User: What surface does this nanobody cover on its target, a heme NO-binding domain-containing protein from Myxococcota?

Target: MSVQISNPAARGMAFLGVFKSLREELGPERLAAYLRGWGPELAELSALRLTRTEWYGYPAFAQLLAGAERDLGDGSGALCRRLGGAAAKRDLGGAFAVLKLLASPQHLIGAAERVWPRYYRDAGRMEAVSTRPTHTVLRIHEFPAMVPEHCRMMEGWMIAAMGVLGATVSPGARETTCMKHGPYHEFTCTWTR

Starting nanobody: QVQLQESGGGLVQAGGSLRLSCAASGRTSSILAMAWFRQTPGKEREFVAAINWSDGSTLYADSVKGRLTISRGNAKNTVSLQMNVLKPDDTAVYYCAAATSRDNFEPDYWGQGTQVTVSS

The two are predicted to dock like this:
């Protein structure tokens, strides 16, 4: 049995992005204190020499997000939403900055399907479902292992990315179904220009 | 297909100026934007500046605002990067890039790069 093809993985750049967002959220002193308090599983993660292009097991990424929400957040998912928002602003201000000149909110939907496998492998597939002028729907199929903290991060990413592209999200982005209760994870948001 | 060729790199003293140029050839009618990125050894490629090909609007990284200026060049299908008040931190390989789609997060076509070295 091939270990590689059936195991969900996240790219090192996803992990490093979360650490950068945590540093922005907490500042260096509070982040350092948090990392010193990690249990054995998370301590092994911090000991890894993460590189942007290598693949790491998705459970480690899920533990990173869940641990951060539990230890630094209030359990509501709000911290992970902020981490996602920070990631979107950083992404669209850096390597993806040219998209900011060219794209409308509608174009973001077309790009999302191609971006998902750059960050996650064996983690299902993303589908852009609706592109009505004020309504966006993204679905992630065949990824039952996706943890709620990652879903909250997706919500935050959507809000911030739409904002960078010139839209105001109202009332907000939210997961409208998940694979625990339905056939896919679905995220919807309503927005205006 | 689009091919990109950078020129104008070189050695310059801190505080000096340099002008990079990039010529596009091939299916240039498909170009939507052109951009400059830079990369130092051991680091990721970093966005520098971009220009929208139809309306001329520009975007700059915060680190270069006020010192670097992207513009369309005098020759057809060229873009220039005027670099003023150069610092040693600006030392890098500079890449020209062209975007031909609104659906990709990164530009589709890249030049080979031109070295800029700023001595102190």
């Amino acid at each position: 049995m091939s270990v590689q093809i059936s195991n969900p993985a996240a790219r090192g750049m996803a992990f490093l992005g979360v650490f950068k967002s945590l540093r922005e959220e907490l500042g260096p002193e509070r982040l350092a204190a948090y990392l010193r308090g990690w249990g054995p599983e998370l301590a092994e993660l911090s000991a890894l020499r993460l590189t942007r292009t290598e693949w790491y097991g998705y459970p480690a990424f899920a533990q990173l997000l869940a641990g951060a929400e539990r230890d630094l957040g209030d359990g509501s998912g709000a911290l992970c939403r902020r981490l996602g928002g920070a990631a979107a602003k950083r992404d669209l201000g850096g390597a993806f900055a040219v998209l900011k000149l060219l794209a409308s909110p509608q174009h973001l939907i077309g790009a999302a399907e191609r971006v998902w496998p750059r960050y996650y492998r064996d983690a299902g597939r993303m589908e852009a479902v609706s592109t009505r002028p004020t309504h966006t729907v993204l679905r992630i199929h065949e990824f039952p292992a996706m943890v709620p903290e990652h879903c909250r991060m997706m919500e935050g990413w959507m809000i911030a990315a739409m904002g960078v592209l010139g839209a105001t999200v109202s009332p907000g982005a939210r997961e409208t179904t998940c694979m625990k209760h339905g056939p896919y994870h679905e995220f919807t948001c309503t927005w205006t220009r | 297909q689009v091919q990109l060729q950078e020129s104008g790199g070189g050695l310059v003293q801190a505080g000096g100026s340099l002008r990079l140029s990039c010529a596009a050839s091939g299916r240039t009618s498909s170009i939507l934007a052109m951009a400059w990125f830079r990369q130092t050894p051991g680091k990721e490629r970093e966005f520098v500046a971009a220009i929208n090909w139809s309306d001329g609007s520009t975007l700059y990284a915060d680190s270069v605002k006020g010192r670097l200026t992207i513009s369309r060049g005098n020759a057809k299908n060229t873009v220039s990067l005027q670099m003023n008040v150069l610092k040693p931190d600006d030392t890098a390989v500079y890449y020209c890039a062209a975007a031909t789609s609104r659906d990709n997060f990164e530009p589709d076509y890249w030049g080979q790069g031109t070295q800029v070295t700023v001595s102190s």

Model: A mostly helical patch, with the target's hydrophobic F96, V98, L101 and L102 alongside its R114 and R118. The binder's CDR3 lies across much of it, CDR1 and CDR2 meet those leucines, and framework E44 pairs with target R52. Numbering is sequential along each chain, with no antibody scheme. All structures and outcomes here are computed, and none has been confirmed by experiment.

User: My colleague expects F105->P to weaken the binder. Do you agree?

Model: No, it is predicted to bind more strongly, and becomes the reference on which later mutations build. Phenylalanine at this CDR3 position reaches target F96, L99, L108, A111, V115 and W157. Proline keeps F96 and V115 and adds R114. It covers less, so the benefit may come from stiffening the loop in a suitable shape.

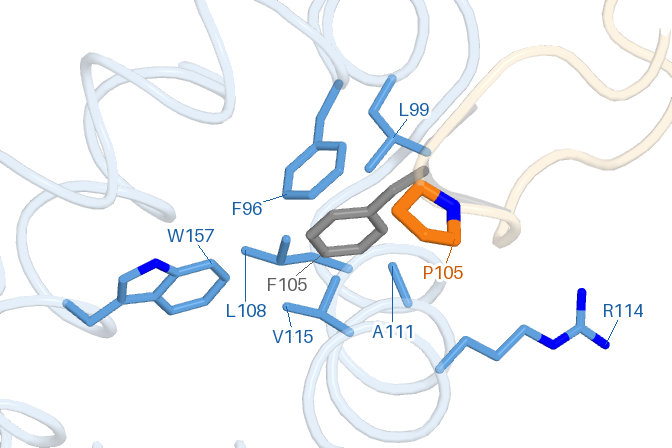
F105->P, with the old side chain gray, the new one orange, and target F96, L99, L108, A111, R114, V115 and W157 blue. In every panel, a dashed line is a polar contact in that particular model; the text follows the consensus of the predictions, so the two can differ.

User: Does P105->V/P107->I make a stronger binder than the reference, or a weaker one?

Model: A much weaker one, as modelled. Valine holds target F96 but lets go of R114 and V115, although isoleucine leans on target A95 and V98, which proline only grazes. Removing both prolines may relax CDR3 too much, but their effects can't be separated here.

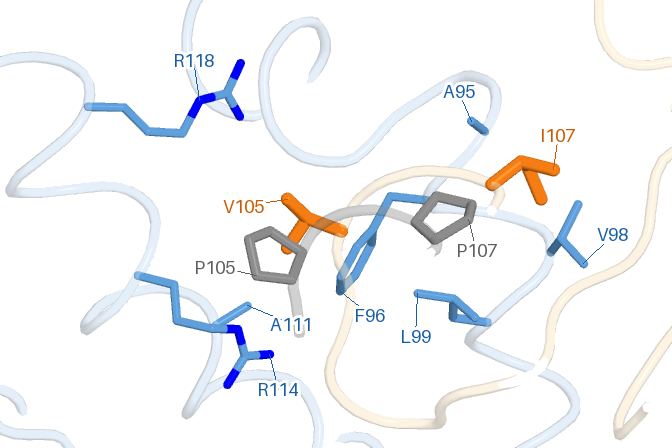
P105->V/P107->I beside target A95, F96, V98, L99, A111, R114 and R118.

User: Would A50->K/T58->G be a gain or a loss?

Model: A large predicted loss. In the reference's CDR2, A50 skims target V98 and L101, and T58 skims L101. The variant can't be placed reliably, so its contacts are unknown. A long, charged lysine plausibly fits badly beside those hydrophobic residues, and glycine may loosen the backbone.

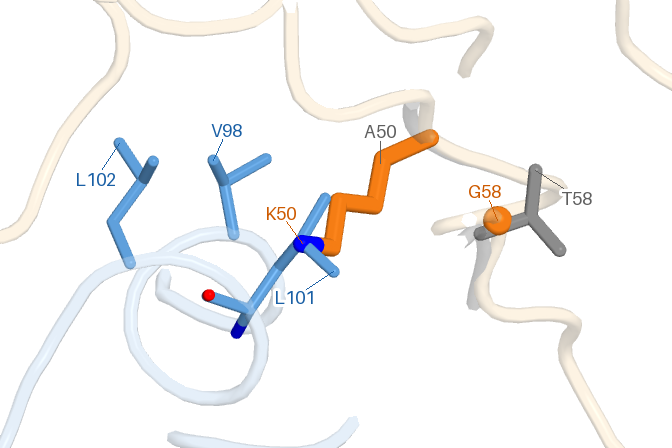
A50->K/T58->G laid onto the reference's pose, with target V98, L101 and L102.

User: Is L59->Y/N104->Y an upgrade?

Model: No, it is computed to be a steep downgrade. In CDR2, Y59 keeps leucine's contacts with target K100 and L101 and adds A97. In CDR3, Y104 still rests on target R114 but lacks asparagine's hydrogen bond to it. The bulk of either ring could be responsible.

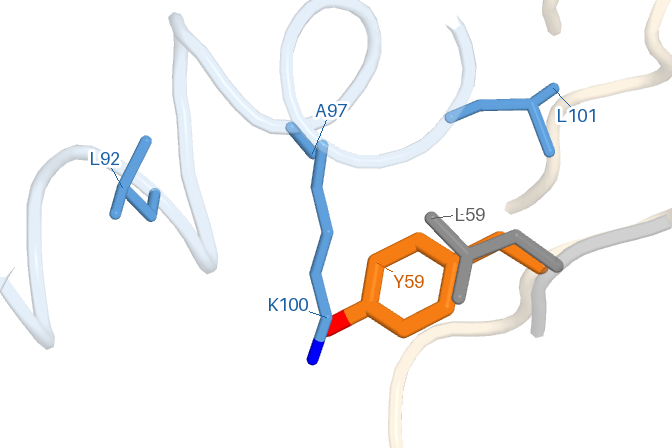
L59->Y with target L92, A97, K100 and L101.

User: With L59->K, is binding tightened or loosened?

Model: Greatly loosened, by the look of the prediction. Leucine lies against target K100 and L101, whereas lysine hardly reaches them, and binder N104 loses its hydrogen bond to target R114. A positive charge next to the target's own lysine is probably unwelcome.

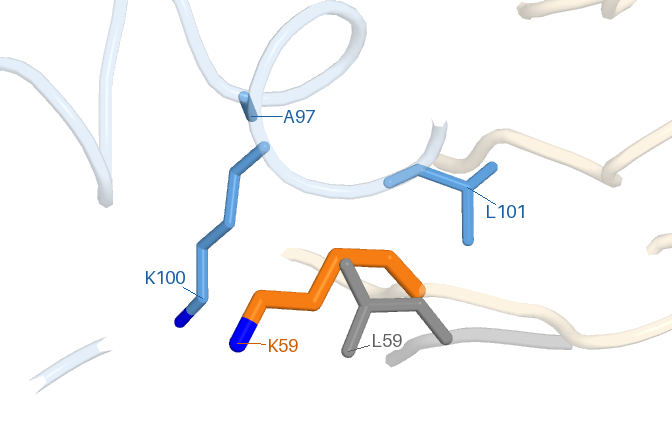
L59->K with target A97, K100 and L101.

User: What is the expected outcome of A50->L/N52->D?

Model: Likely impaired binding. L50 presses on target V98 and L101, which alanine only brushes, and D52, also in CDR2, keeps asparagine's contact with L101. However, binder F37 comes off V98, and binder N104 loses its hydrogen bond to target R114. The extra bulk may shift how the nanobody sits.

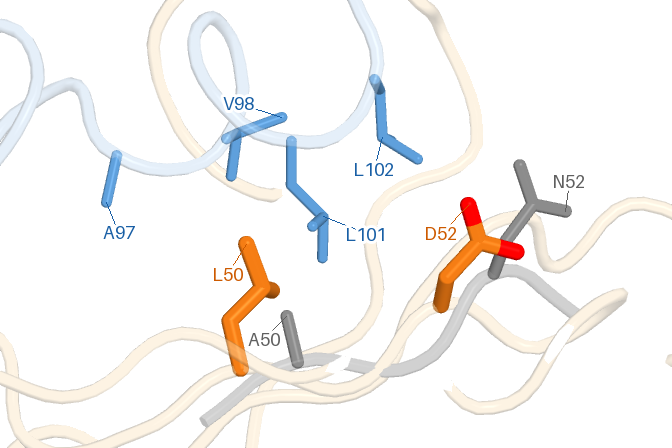
A50->L/N52->D near target A97, V98, L101 and L102.

User: My colleague thinks A50->Q alone binds more poorly than the reference. Is that so?

Model: Yes, far more poorly in the prediction. Alanine's light touch on target V98 and L101 gives way to a complex too uncertain to read. This round isolates position 50, and suggests that a longer, polar side chain doesn't fit there.

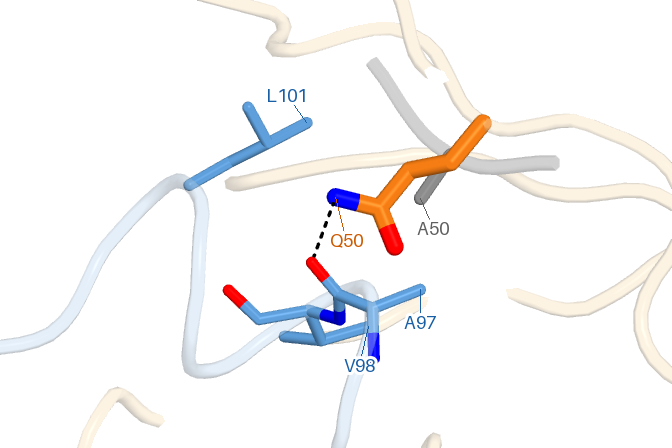
A50->Q near target A97, V98 and L101.

User: Is L59->I/R102->V better described as stronger or weaker?

Model: Neither; predicted binding is about equal, and the reference stays. Isoleucine covers target K100 and L101 as leucine does. In CDR3, valine gives up arginine's hydrogen bond to the backbone of target L102, but nestles against that residue and keeps target H107. Hydrophobic contact may offset the missing bond.

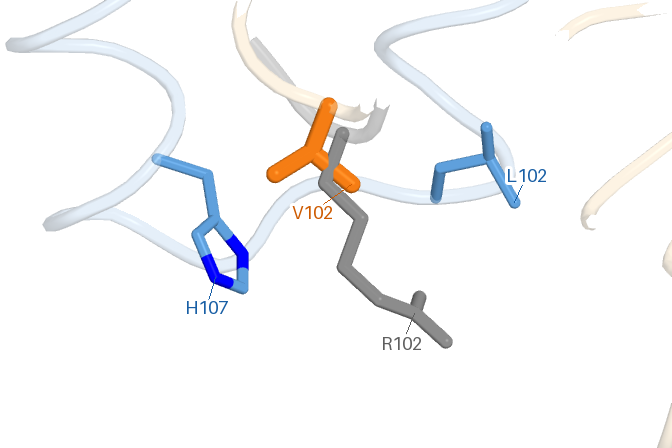
R102->V against target L102 and H107.

User: Would L32->Y/N104->V be a gain or a loss?

Model: A loss, as computed. In CDR1, tyrosine scarcely meets target L102, where leucine sits snugly. V104 trades asparagine's hydrogen bond and contact with target R114 for contact with R118. Binder A33 also leaves L102, and binder R102 loses its hydrogen bond there, so a poorer fit around that leucine may contribute.

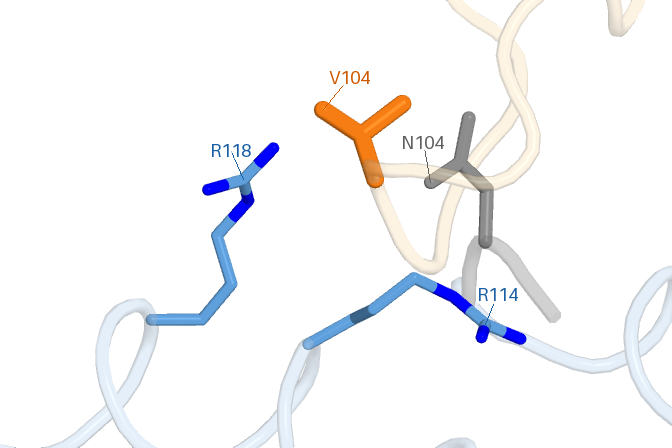
N104->V with target R114 and R118.

User: Is A50->L/N52->L an upgrade over the reference?

Model: No, a large predicted downgrade. L50 again makes fuller contact with target V98 and L101, while position 52 moves from target L101 to L102. As in the earlier round with L50, binder F37 loses V98 and binder E106 loses target A95, hinting that filling this space displaces other contacts.

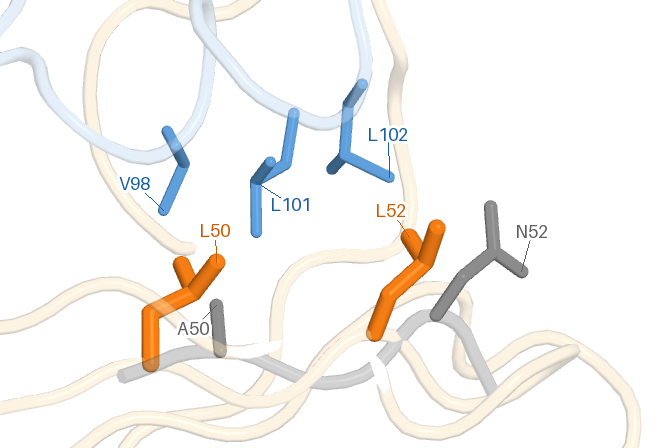
A50->L/N52->L with target V98, L101 and L102.

User: Does L59->V tighten or loosen binding?

Model: Seemingly neither in the model, so leucine stays. The shorter valine drops target K100 but retains L101, whose backbone gains a hydrogen bond from binder N52. A modest aliphatic side chain appears to be enough at 59.

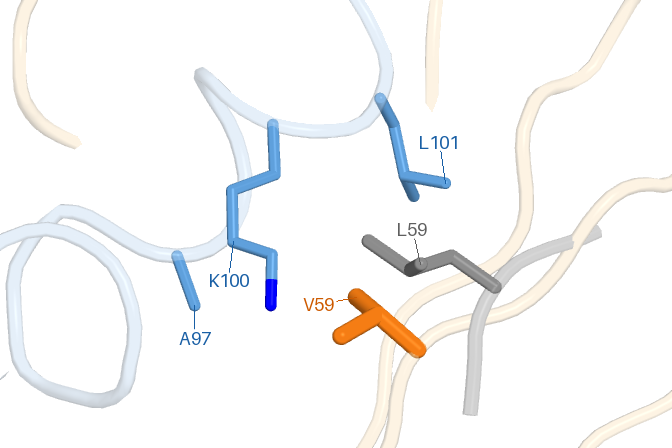
L59->V beside target A97, K100 and L101.

User: Give the expected outcome of P105->A.

Model: Likely weaker than the reference. Proline touches target F96, R114 and V115, while alanine reaches only F96. With both phenylalanine and alanine trailing proline, its advantage probably lies in the compact, rigid ring rather than in smallness alone.

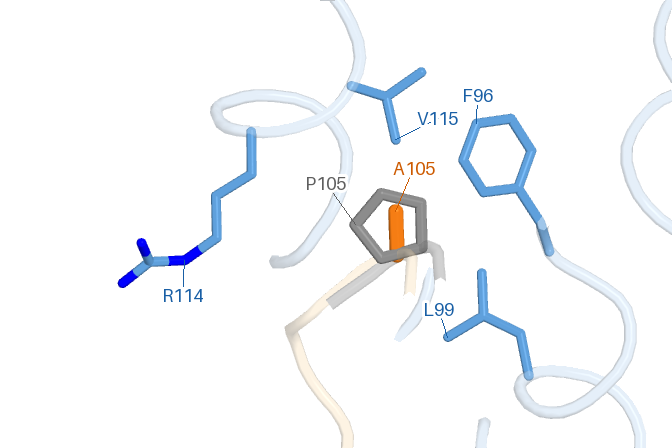
P105->A with target F96, L99, R114 and V115.

User: My colleague suspects D103->I/D108->E binds more poorly. Your opinion?

Model: It is predicted to bind more strongly, and both CDR3 mutations enter the reference. D103 touches target H107 and G110 and forms a salt bridge with R114. Isoleucine sacrifices the bridge but lies along H107, G110, A111 and R114, a helix face whose small residues leave room for a hydrophobic side chain. Binder position 108 has no stable target contact before or after, so I103 is the likelier cause, though it isn't tested alone.

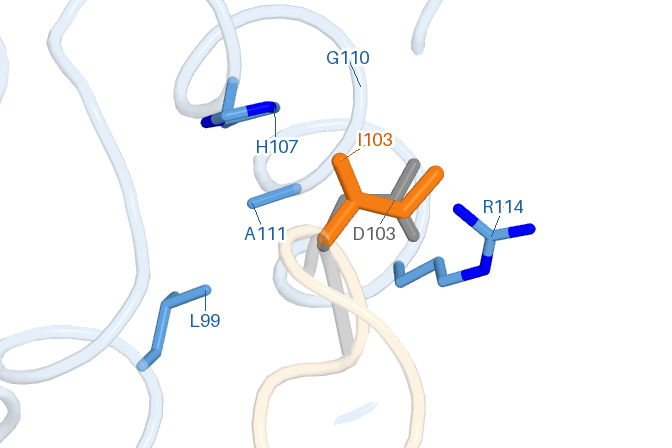
D103->I with target L99, H107, G110, A111 and R114.

User: Is the A50->P/T58->D variant a stronger binder or a weaker one?

Model: Much weaker, by prediction. Proline meets target V98 and L101 more fully than alanine, and aspartate, like threonine, just grazes L101. The contacts don't explain the drop. Proline may distort the binder's strand, or the new charge may sit badly near a leucine.

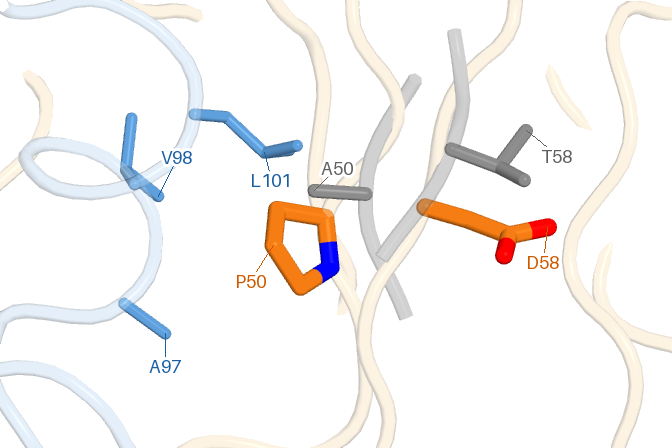
A50->P/T58->D near target A97, V98 and L101.

User: Would L59->Y/R102->Y be a gain or a loss?

Model: A predicted loss. Y59 keeps target A97 and K100 and hydrogen-bonds to the backbone of L92, but leaves L101. Y102 keeps target H107 and rests on L102, without arginine's bond to its backbone. Either exchange could carry the cost.

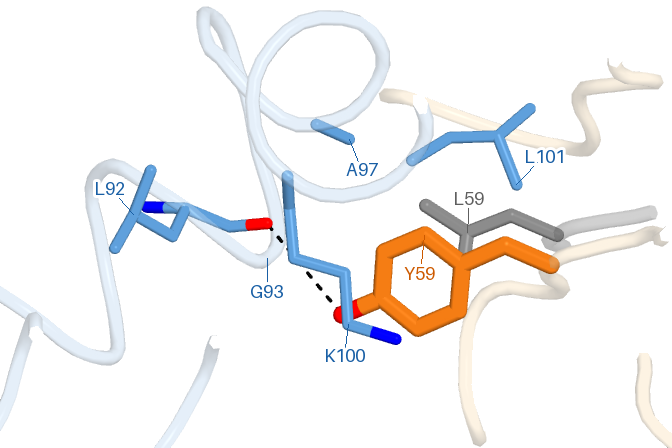
L59->Y with target L92, G93, A97, K100 and L101.

User: Is A35->T/N104->Q an upgrade?

Model: Yes, a predicted upgrade, and both are carried forward. In CDR1, threonine only brushes target V98, as alanine does. Glutamine stays against target R114 without asparagine's hydrogen bond. Elsewhere, binder E44 gains target T51 and a hydrogen bond to the backbone of R52, and binder A99 meets V98 as binder F37 leaves it. The benefit may come from a subtle reseating, which can't be assigned to either mutation.

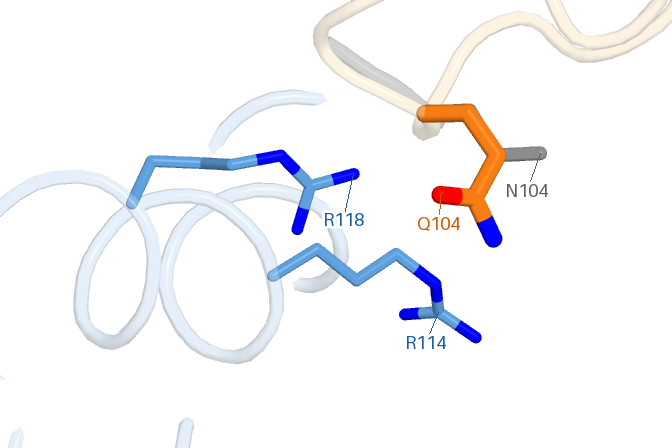
N104->Q beside target R114 and R118.

User: With T58->R/L59->W, is binding tightened or loosened?

Model: Sharply loosened, as modelled. Threonine's faint contact with target L101 and leucine's contacts with target A97 and K100 vanish, and neither replacement finds a lasting partner. Binder E44 also loses its newly gained contacts. These large side chains may not fit this edge of the interface.

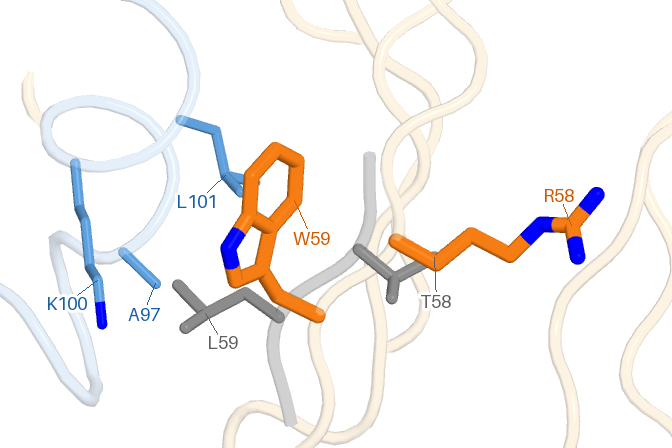
T58->R/L59->W near target A97, K100 and L101.

User: Which design comes out best overall?

Model: The one carrying A35->T/D103->I/N104->Q/F105->P/D108->E. It is predicted to bind far better than the start, with a confidently modelled interface.

Final nanobody: QVQLQESGGGLVQAGGSLRLSCAASGRTSSILAMTWFRQTPGKEREFVAAINWSDGSTLYADSVKGRLTISRGNAKNTVSLQMNVLKPDDTAVYYCAAATSRIQPEPEYWGQGTQVTVSS

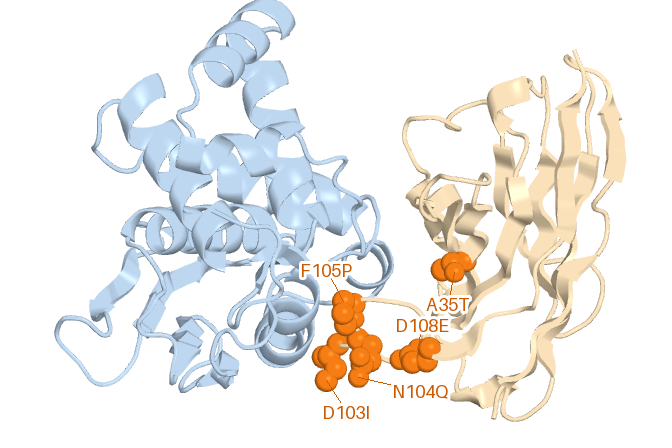
The whole final complex, with the target pale blue, the binder pale orange and the side chains of A35->T/D103->I/N104->Q/F105->P/D108->E as orange spheres.

User: What does this target want from a binder?

Model: The predictions favor an interface carried by CDR3: proline at 105 against target F96, R114 and V115, and probably an aliphatic side chain at 103 along the helix from target H107 to R114. An amide at 104 appears suitable, though its hydrogen bond is dispensable. Binder E106 pairs with target R118, binder P107 covers target V98, and binder R102 bonds to the backbone of target L102, with valine tolerated at 102 alongside I59.

Around that core, binder L32 and A33 cover target L102, binder N52 meets target L101, framework F47 covers target G94 and A97, and the binder's acidic E44 pairs with target R52.

The predictions also favor keeping alanine at 50 and leucine, isoleucine or valine at 59. They argue against anything larger at 50 and against lysine at 59. Aromatic replacements at 32, 59, 102 and 104 look unfavorable too, although they appear only in paired mutations.